User: What chemical problem does this site on the bacterial protein annotated Bacteriocin-protection, YdeI or OmpD-Associated pose?
Target: MTSRRFATAAAAAPRGHVLIPVPFDPDGVWGVKPRHHVRGTVNGMPVRGVVQRGDDAFGFTLGPAWLRGCGLGVGDAVTVEIEPEGPQRGDLADDVAAALDASPAAAAFFDSLAQFYRRAYLRWIDATKRRPEQRPQRIAEMIRLLEAGHKERPPTG
Starting binder, an 86-residue minibinder: MEFEEVEFIISSDEVEKTVDKIARKLKLHLAAQYLDGEDEIFILMNDDEDLFVEIIVRSNGKTAIFKALSLKEEGLIDKVKEIVGL

Structure prediction before any mutation:
Amino acid sequence: MTSRRFATAAAAAPRGHVLIPVPFDPDGVWGVKPRHHVRGTVNGMPVRGVVQRGDDAFGFTLGPAWLRGCGLGVGDAVTVEIEPEGPQRGDLADDVAAALDASPAAAAFFDSLAQFYRRAYLRWIDATKRRPEQRPQRIAEMIRLLEAGHKERPPTG
Amino acid sequence: MEFEEVEFIISSDEVEKTVDKIARKLKLHLAAQYLDGEDEIFILMNDDEDLFVEIIVRSNGKTAIFKALSLKEEGLIDKVKEIVGL
């Protein structure tokens, strides 16, 4: 079970945001990652964010444009349910997972990306059913791009 | 299939209006708005989660990067550029 449910109180954050405190270290719960992209609910309302270490504790913020749809404010008691968002390395096809495991720099960068960047790479790799010999080449290219810090494949000319 | 990006100057007063305009014109919803270090991130997506626009507002509050990804078609960034007047 990867989802975590907890109660907390919304706190003030800069620039009109509200901070949702998270009462655990996400590395300890979901494994060590440079960034913890999460999805879930706050008081049943869908949220997405990045859990980060703040001054005193972990948390994620919710911005003022998102808040206009829900009425959540500083001091409100909230029930939070969150989990890692998008494809996780433990759920990938064996060949992709092995390639990422063999390159710690690529794996860390992959884990740091928003889910849609990860899905774009994986979708491209999986689009090789008619040319299965291209799949290992695409995996190797993804690793090279990730090692070079590219969130995405370069544009085709 | 690649993200493209544009960087341009945008006043802090106009960021949310621009985000709302993109959402309306492309039939996307605001899926997330959060701080990421000193940057502010807006994520627009459709219900099928195969169209995305990421807007990264720099810490100075005056420049933004717009990135678009479609997992099903190309040219989403060109539509974003047209909407924002580039």

Expert: The site mixes arginines, exposed backbone and aromatic rings, so a binder must pair charges and hydrogen bonds while covering nonpolar surface. All structures and outcomes here are computed predictions about the interface, not measurements.

User: Rate the binder substitutions p.Ser12Glu and p.Ile41Val for binding.

Expert: Neutral, most likely. Neither position holds the target before or after, though binder Lys67 loses its hydrogen bond to target Tyr117. The parent sequence stays.

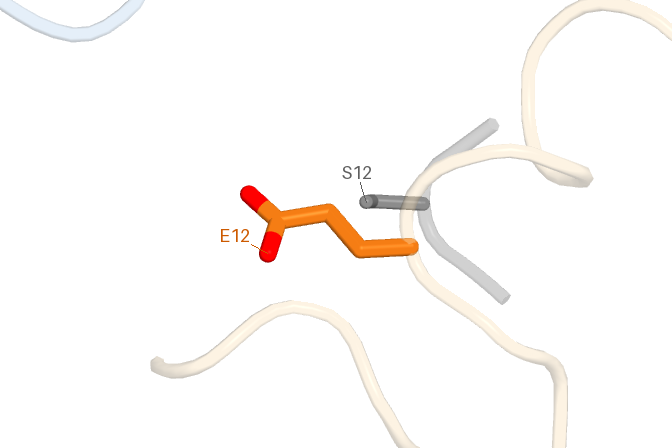
The p.Ser12Glu site, with old side chain gray and new orange; target residues, blue in close-ups, are too distant to appear. Throughout, dashed lines are the polar contacts of just the one model drawn; the text counts only contacts that most of the models share.

User: Would p.Lys27Gly, p.Leu30Ile, p.Gln33Tyr and p.Glu38Asn be a gain or a loss?

Expert: A predicted loss. Binder Gln33 hydrogen-bonds to the target backbone at Gly63, Ala65 and Trp66; tyrosine instead lies against target His17 and Thr61, and the binder shifts. Ile30 only grazes the target helix that leucine covers, and Asn38 drops a backbone bond to target Arg15.

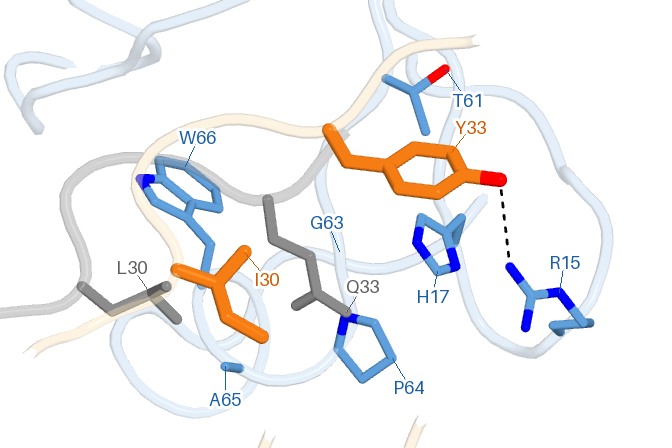
Substitutions p.Gln33Tyr and p.Leu30Ile with target His17, Thr61 and Gly63 to Trp66.

User: Do p.Glu2Met and p.Glu49Asp improve binding, or are they a liability?

Expert: Neither; the prediction is neutral. Binder loop residue 49 trades salt bridges with target Arg39 and Arg48 for one with Arg119, so a shorter acid still finds a partner. Position 2 contributes little either way.

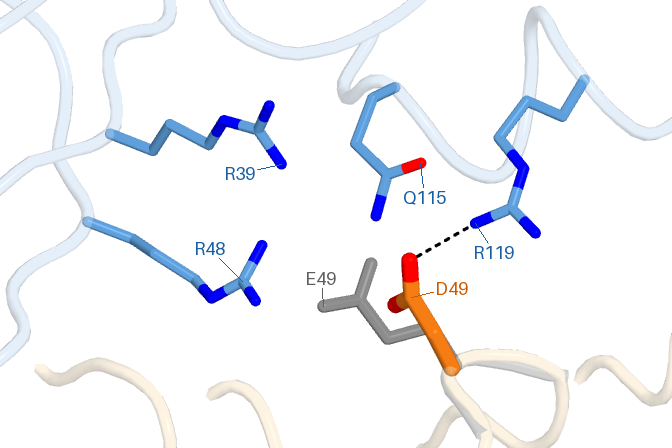
Substitution p.Glu49Asp among target Arg39, Arg48 and Arg119.

User: Rate p.Glu16Asp, p.Ala31Leu, p.Leu35Phe and p.Glu40Gln.

Expert: Very harmful, most likely. The binder's Leu35 and Glu40 both engage target His17, and neither replacement does. Asp16, in the binder's helix, leaves target Ala65 and Arg68 for Arg15. Leu31's contact with target Arg48 apparently cannot compensate.

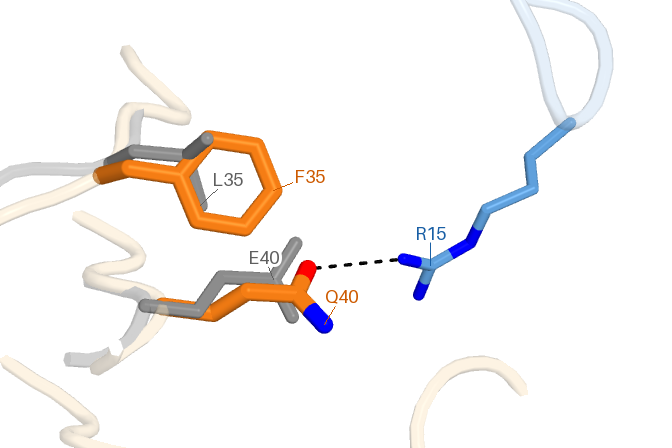
Substitutions p.Leu35Phe and p.Glu40Gln near target Arg15, the old binder overlaid on the new pose.

User: Are p.Gln33Val and p.Leu35Ser a gain or a loss?

Expert: A large predicted loss. Both lie in the binder's second strand. Valine lacks glutamine's hydrogen-bonding amide and leaves the target's Gly63 to Trp66 stretch, while small, polar serine gives up leucine's cover of target Pro14 and His17.

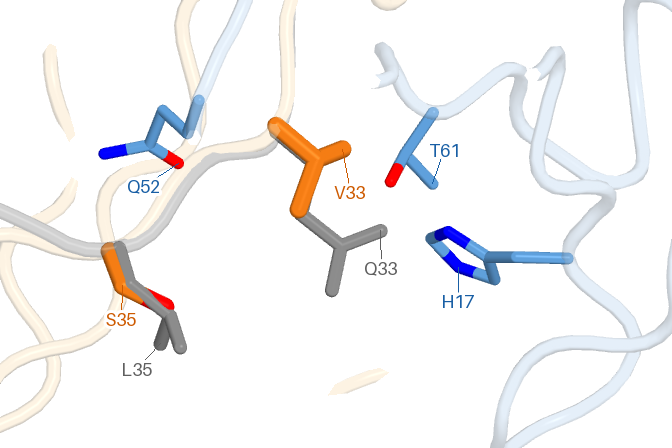
Substitutions p.Gln33Val and p.Leu35Ser near target His17, Gln52 and Thr61, the old binder overlaid on the new pose.

User: Do p.Leu35Ala, p.Phe52Tyr, p.Glu54Lys and p.Val57Ser help or hurt?

Expert: They are a predicted liability. Binder Ala35 keeps only a backbone bond to target Thr61. Lys54 loses glutamate's contacts with target Phe116 and Tyr117, although Tyr52 still meets that phenylalanine.

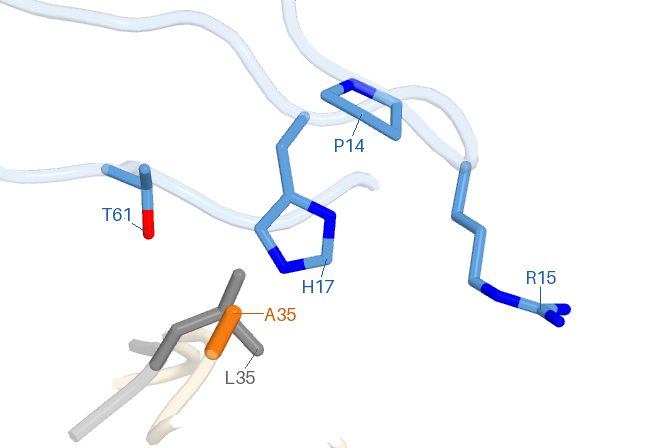
Substitution p.Leu35Ala beside target Pro14, His17 and Thr61.

User: Rate p.Phe3Tyr, p.Ala32Met, p.Glu49Leu and p.Phe52Ala.

Expert: Strongly harmful, most likely. Binder Tyr3 leaves the rings of target Phe116 and Tyr117, and uncharged Leu49 cannot form glutamate's salt bridges. Met32 and Ala52 keep their neighbours, but binder Leu30 comes off the target helix.

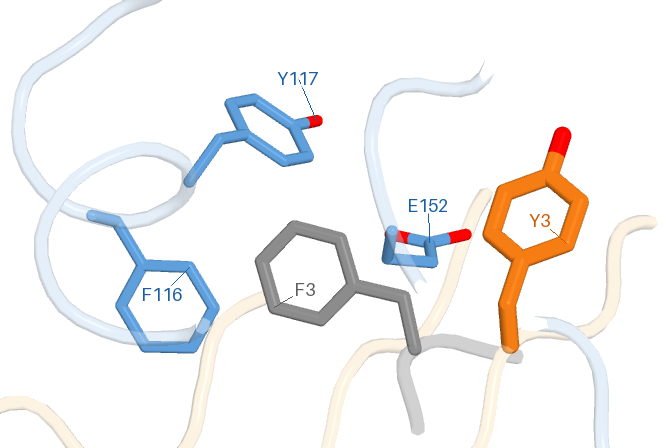
Substitution p.Phe3Tyr with target Phe116, Tyr117 and Glu152.

User: Would p.Tyr34Thr, p.Leu35Trp, p.Glu40Tyr and p.Leu71Gln be a gain or a loss?

Expert: A large predicted loss. The model cannot place this design reliably, so its contacts are unknown. All the replaced residues touch the target in the parent sequence, and bulky rings at binder positions 35 and 40 might crowd target His17.

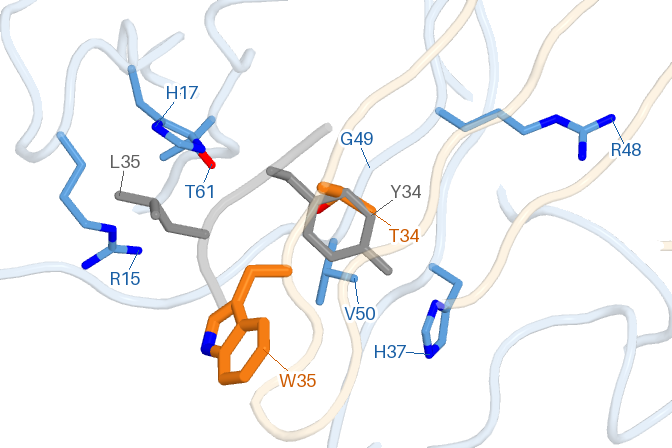
Substitutions p.Tyr34Thr and p.Leu35Trp near target His17, Val50 and Thr61.

User: Do p.Ala32Gln and p.Leu35Val improve binding or impair it?

Expert: Neither, by prediction. Binder Gln32 rests against target Arg48 as alanine does. Val35 loses target Pro14 and leucine's backbone bonds but still covers His17, suggesting a smaller branched hydrophobe can serve. The parent sequence is still the starting one.

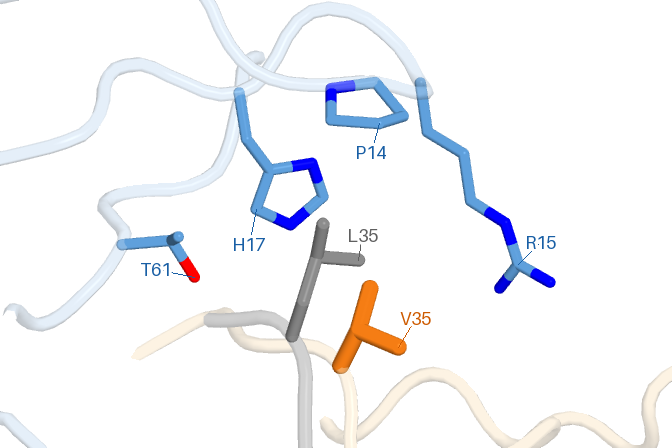
Substitution p.Leu35Val beside target Pro14 and His17.

User: Rate p.Phe3Tyr, p.Leu30Phe, p.Ala32Glu and p.Phe52Leu.

Expert: Very harmful, most likely. Binder Tyr3 again leaves the aromatic patch, though Leu52 touches it. Phe30 loses target Trp66, Glu32 approaches the like-charged target Glu85, and binder Gln33 loses its backbone pairing with target Gly63.

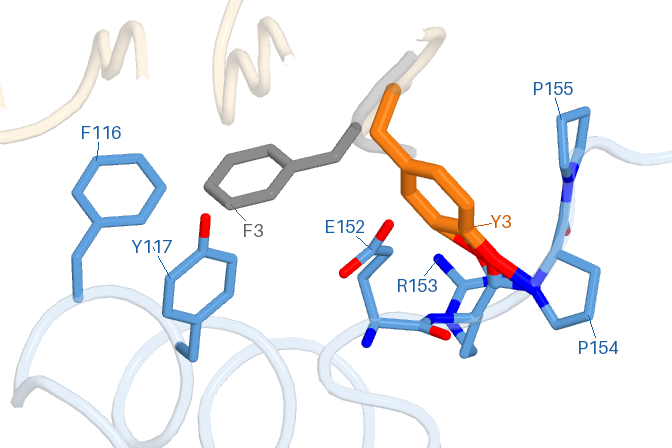
Substitution p.Phe3Tyr with target Phe116, Tyr117, Glu152 and Pro155.

User: Are p.Phe3Ile, p.Glu5Ser, p.Lys21Glu and p.His29Trp a gain or a loss?

Expert: A predicted gain, and this design becomes the parent sequence. Binder Ile3 keeps the aromatic patch and adds target Ala120. Trp29 lays its broad ring against target Pro46 and Arg48, where histidine has no lasting contact. Binder Ala31 also pairs backbones with that arginine, and binder Asp20 bridges to target Arg68. Positions 5 and 21 touch nothing, but no substitution is isolated for credit.

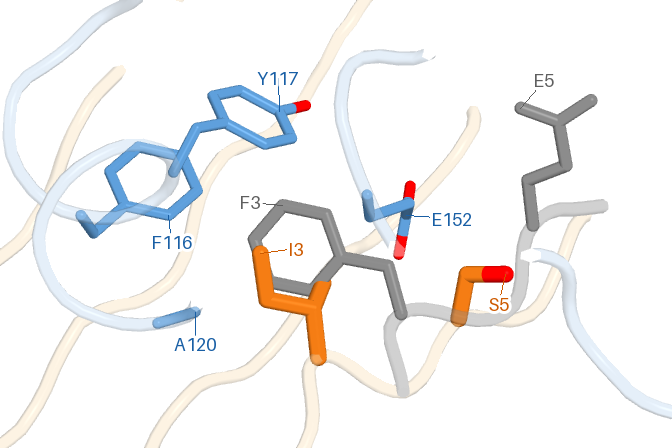
Substitutions p.Phe3Ile and p.Glu5Ser with target Phe116, Tyr117 and Ala120.

User: Do p.Glu16Ile, p.Ala31Ile, p.Leu35Thr and p.Lys67Met help or hurt?

Expert: They are a predicted liability. Binder Ile16 and Met67 keep nonpolar contacts but forfeit salt bridges to target Arg68 and Glu152, respectively. Ile31 loses the backbone pairing with target Arg48, and Thr35 retains target His17 without Pro14.

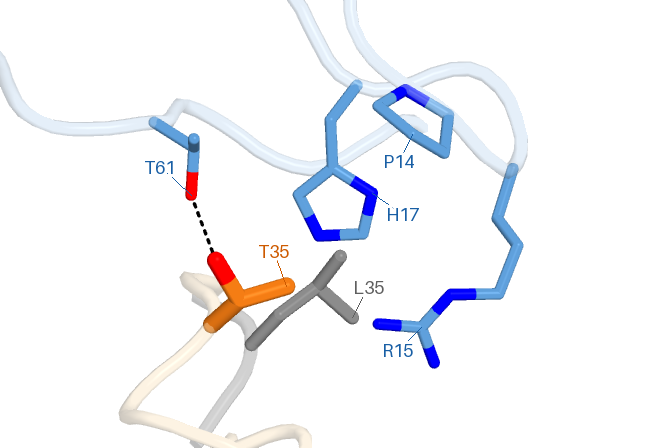
Substitution p.Leu35Thr beside target Pro14, His17 and Thr61.

User: Rate p.Glu2Gln, p.Glu16Arg, p.Glu40Gly and p.Glu49Ser.

Expert: Severely harmful, most likely, and no dependable binding arrangement emerges. Each of these binder glutamates pairs with target arginine in the parent sequence. Removing them and adding a positive charge plausibly spoils the electrostatic match.

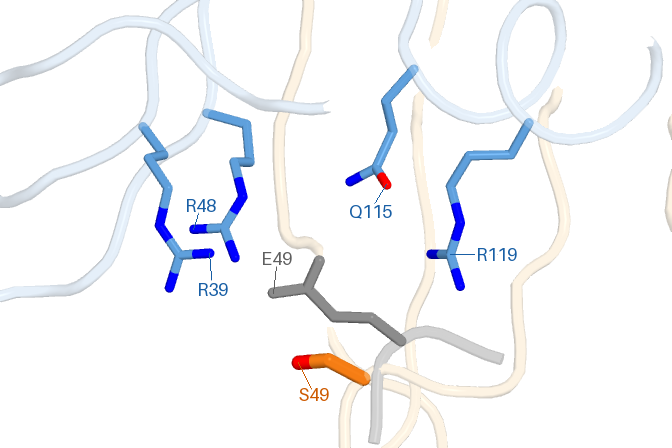
Substitution p.Glu49Ser near target Arg39, Arg48 and Arg119, overlaid on the parent's pose.

User: Would p.Ile9Asn and p.Leu71Phe be a gain or a loss?

Expert: A predicted gain, giving a new parent sequence. Binder loop residue Phe71 keeps leucine's hold on target Arg123 and adds Arg119; flat rings suit arginine side chains. Position 9 touches nothing, so the ring is the likelier cause, though untested alone.

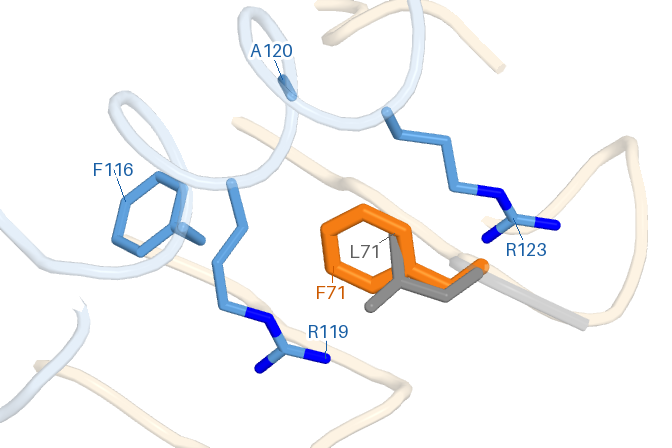
Substitution p.Leu71Phe beside target Arg119 and Arg123.

User: Do p.Tyr34Phe and p.Thr63Ser improve binding, or are they a liability?

Expert: Neither, by prediction. Either ring at binder position 34 covers target Val50, and binder position 63 stays clear of the target.

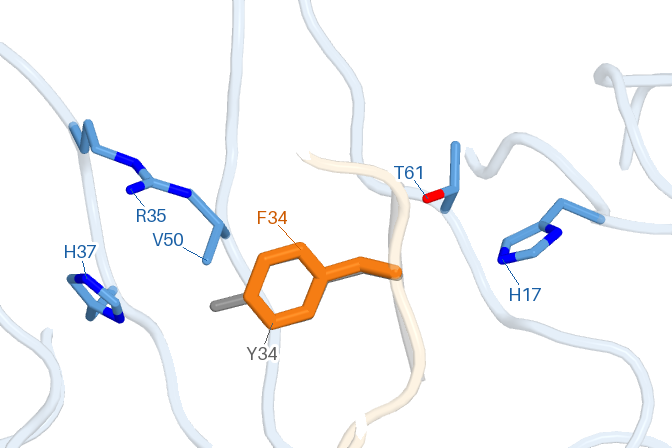
Substitution p.Tyr34Phe near target His37 and Val50.

User: Rate p.Asp13Glu with p.Tyr34Phe.

Expert: Neutral, most likely. Binder position 13 makes no lasting contact, and Phe34 again meets target Val50, suggesting the hydroxyl is dispensable. Neither Phe34 design is kept.

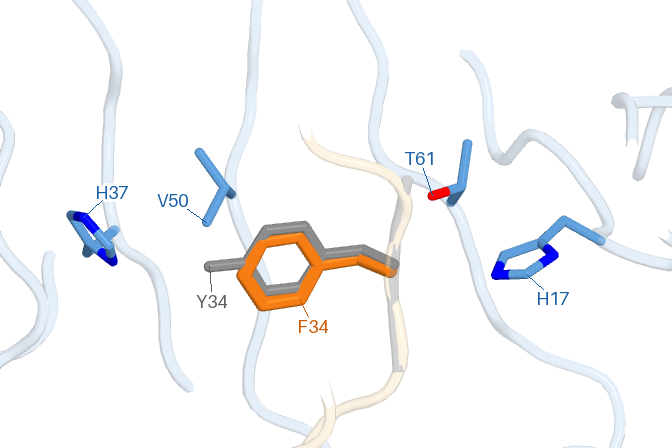
Substitution p.Tyr34Phe with target His17, Val50 and Thr61.

User: Are p.Ala32Ser, p.Gln33Tyr, p.Met45Glu and p.Phe71Ile a gain or a loss?

Expert: A predicted loss. Binder Tyr33 again abandons glutamine's hydrogen bonds as the pose moves. Ser32 leaves target Arg48, and Ile71 trades its arginines for target Phe116. Glu45's new salt bridge to target Arg48 seems insufficient.

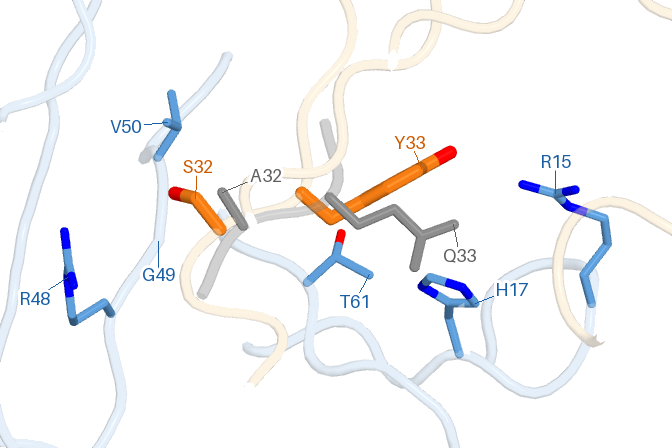
Substitutions p.Gln33Tyr and p.Ala32Ser near target His17, Arg48 and Thr61, the old binder overlaid on the new pose.

User: Which design is best overall?

Expert: The one carrying p.Phe3Ile, p.Glu5Ser, p.Ile9Asn, p.Lys21Glu, p.His29Trp and p.Leu71Phe, which has a confidently modelled interface and is predicted to bind better than the start.
Final binder: MEIESVEFNISSDEVEKTVDEIARKLKLWLAAQYLDGEDEIFILMNDDEDLFVEIIVRSNGKTAIFKALSFKEEGLIDKVKEIVGL

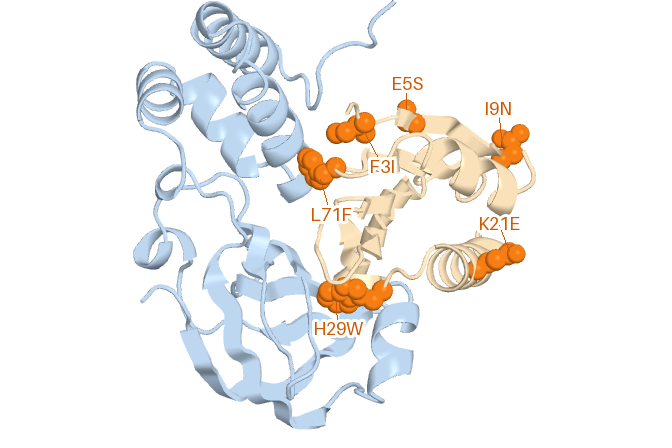
The final complex, target pale blue and binder pale orange, with side chains changed from the start as orange spheres.

User: What does this target want from a binder?

Expert: The predictions favor a binder strand with Trp29 against target Pro46 and Arg48, Leu30 against target Trp66, and Gln33 bonding to the target backbone. Position 34 takes tyrosine or phenylalanine, and position 35 leucine or valine.

They also favor binder Ile3 on target Phe116 and Tyr117, Phe71 against target Arg119 and Arg123, Lys67 opposite target Glu152, and acids at binder positions 16, 40 and 49 facing arginines.

They disfavor stripping those charges, replacing Gln33, putting tyrosine at position 3, or making position 35 aromatic, polar or tiny. Since substitutions come in groups, these preferences remain inferences.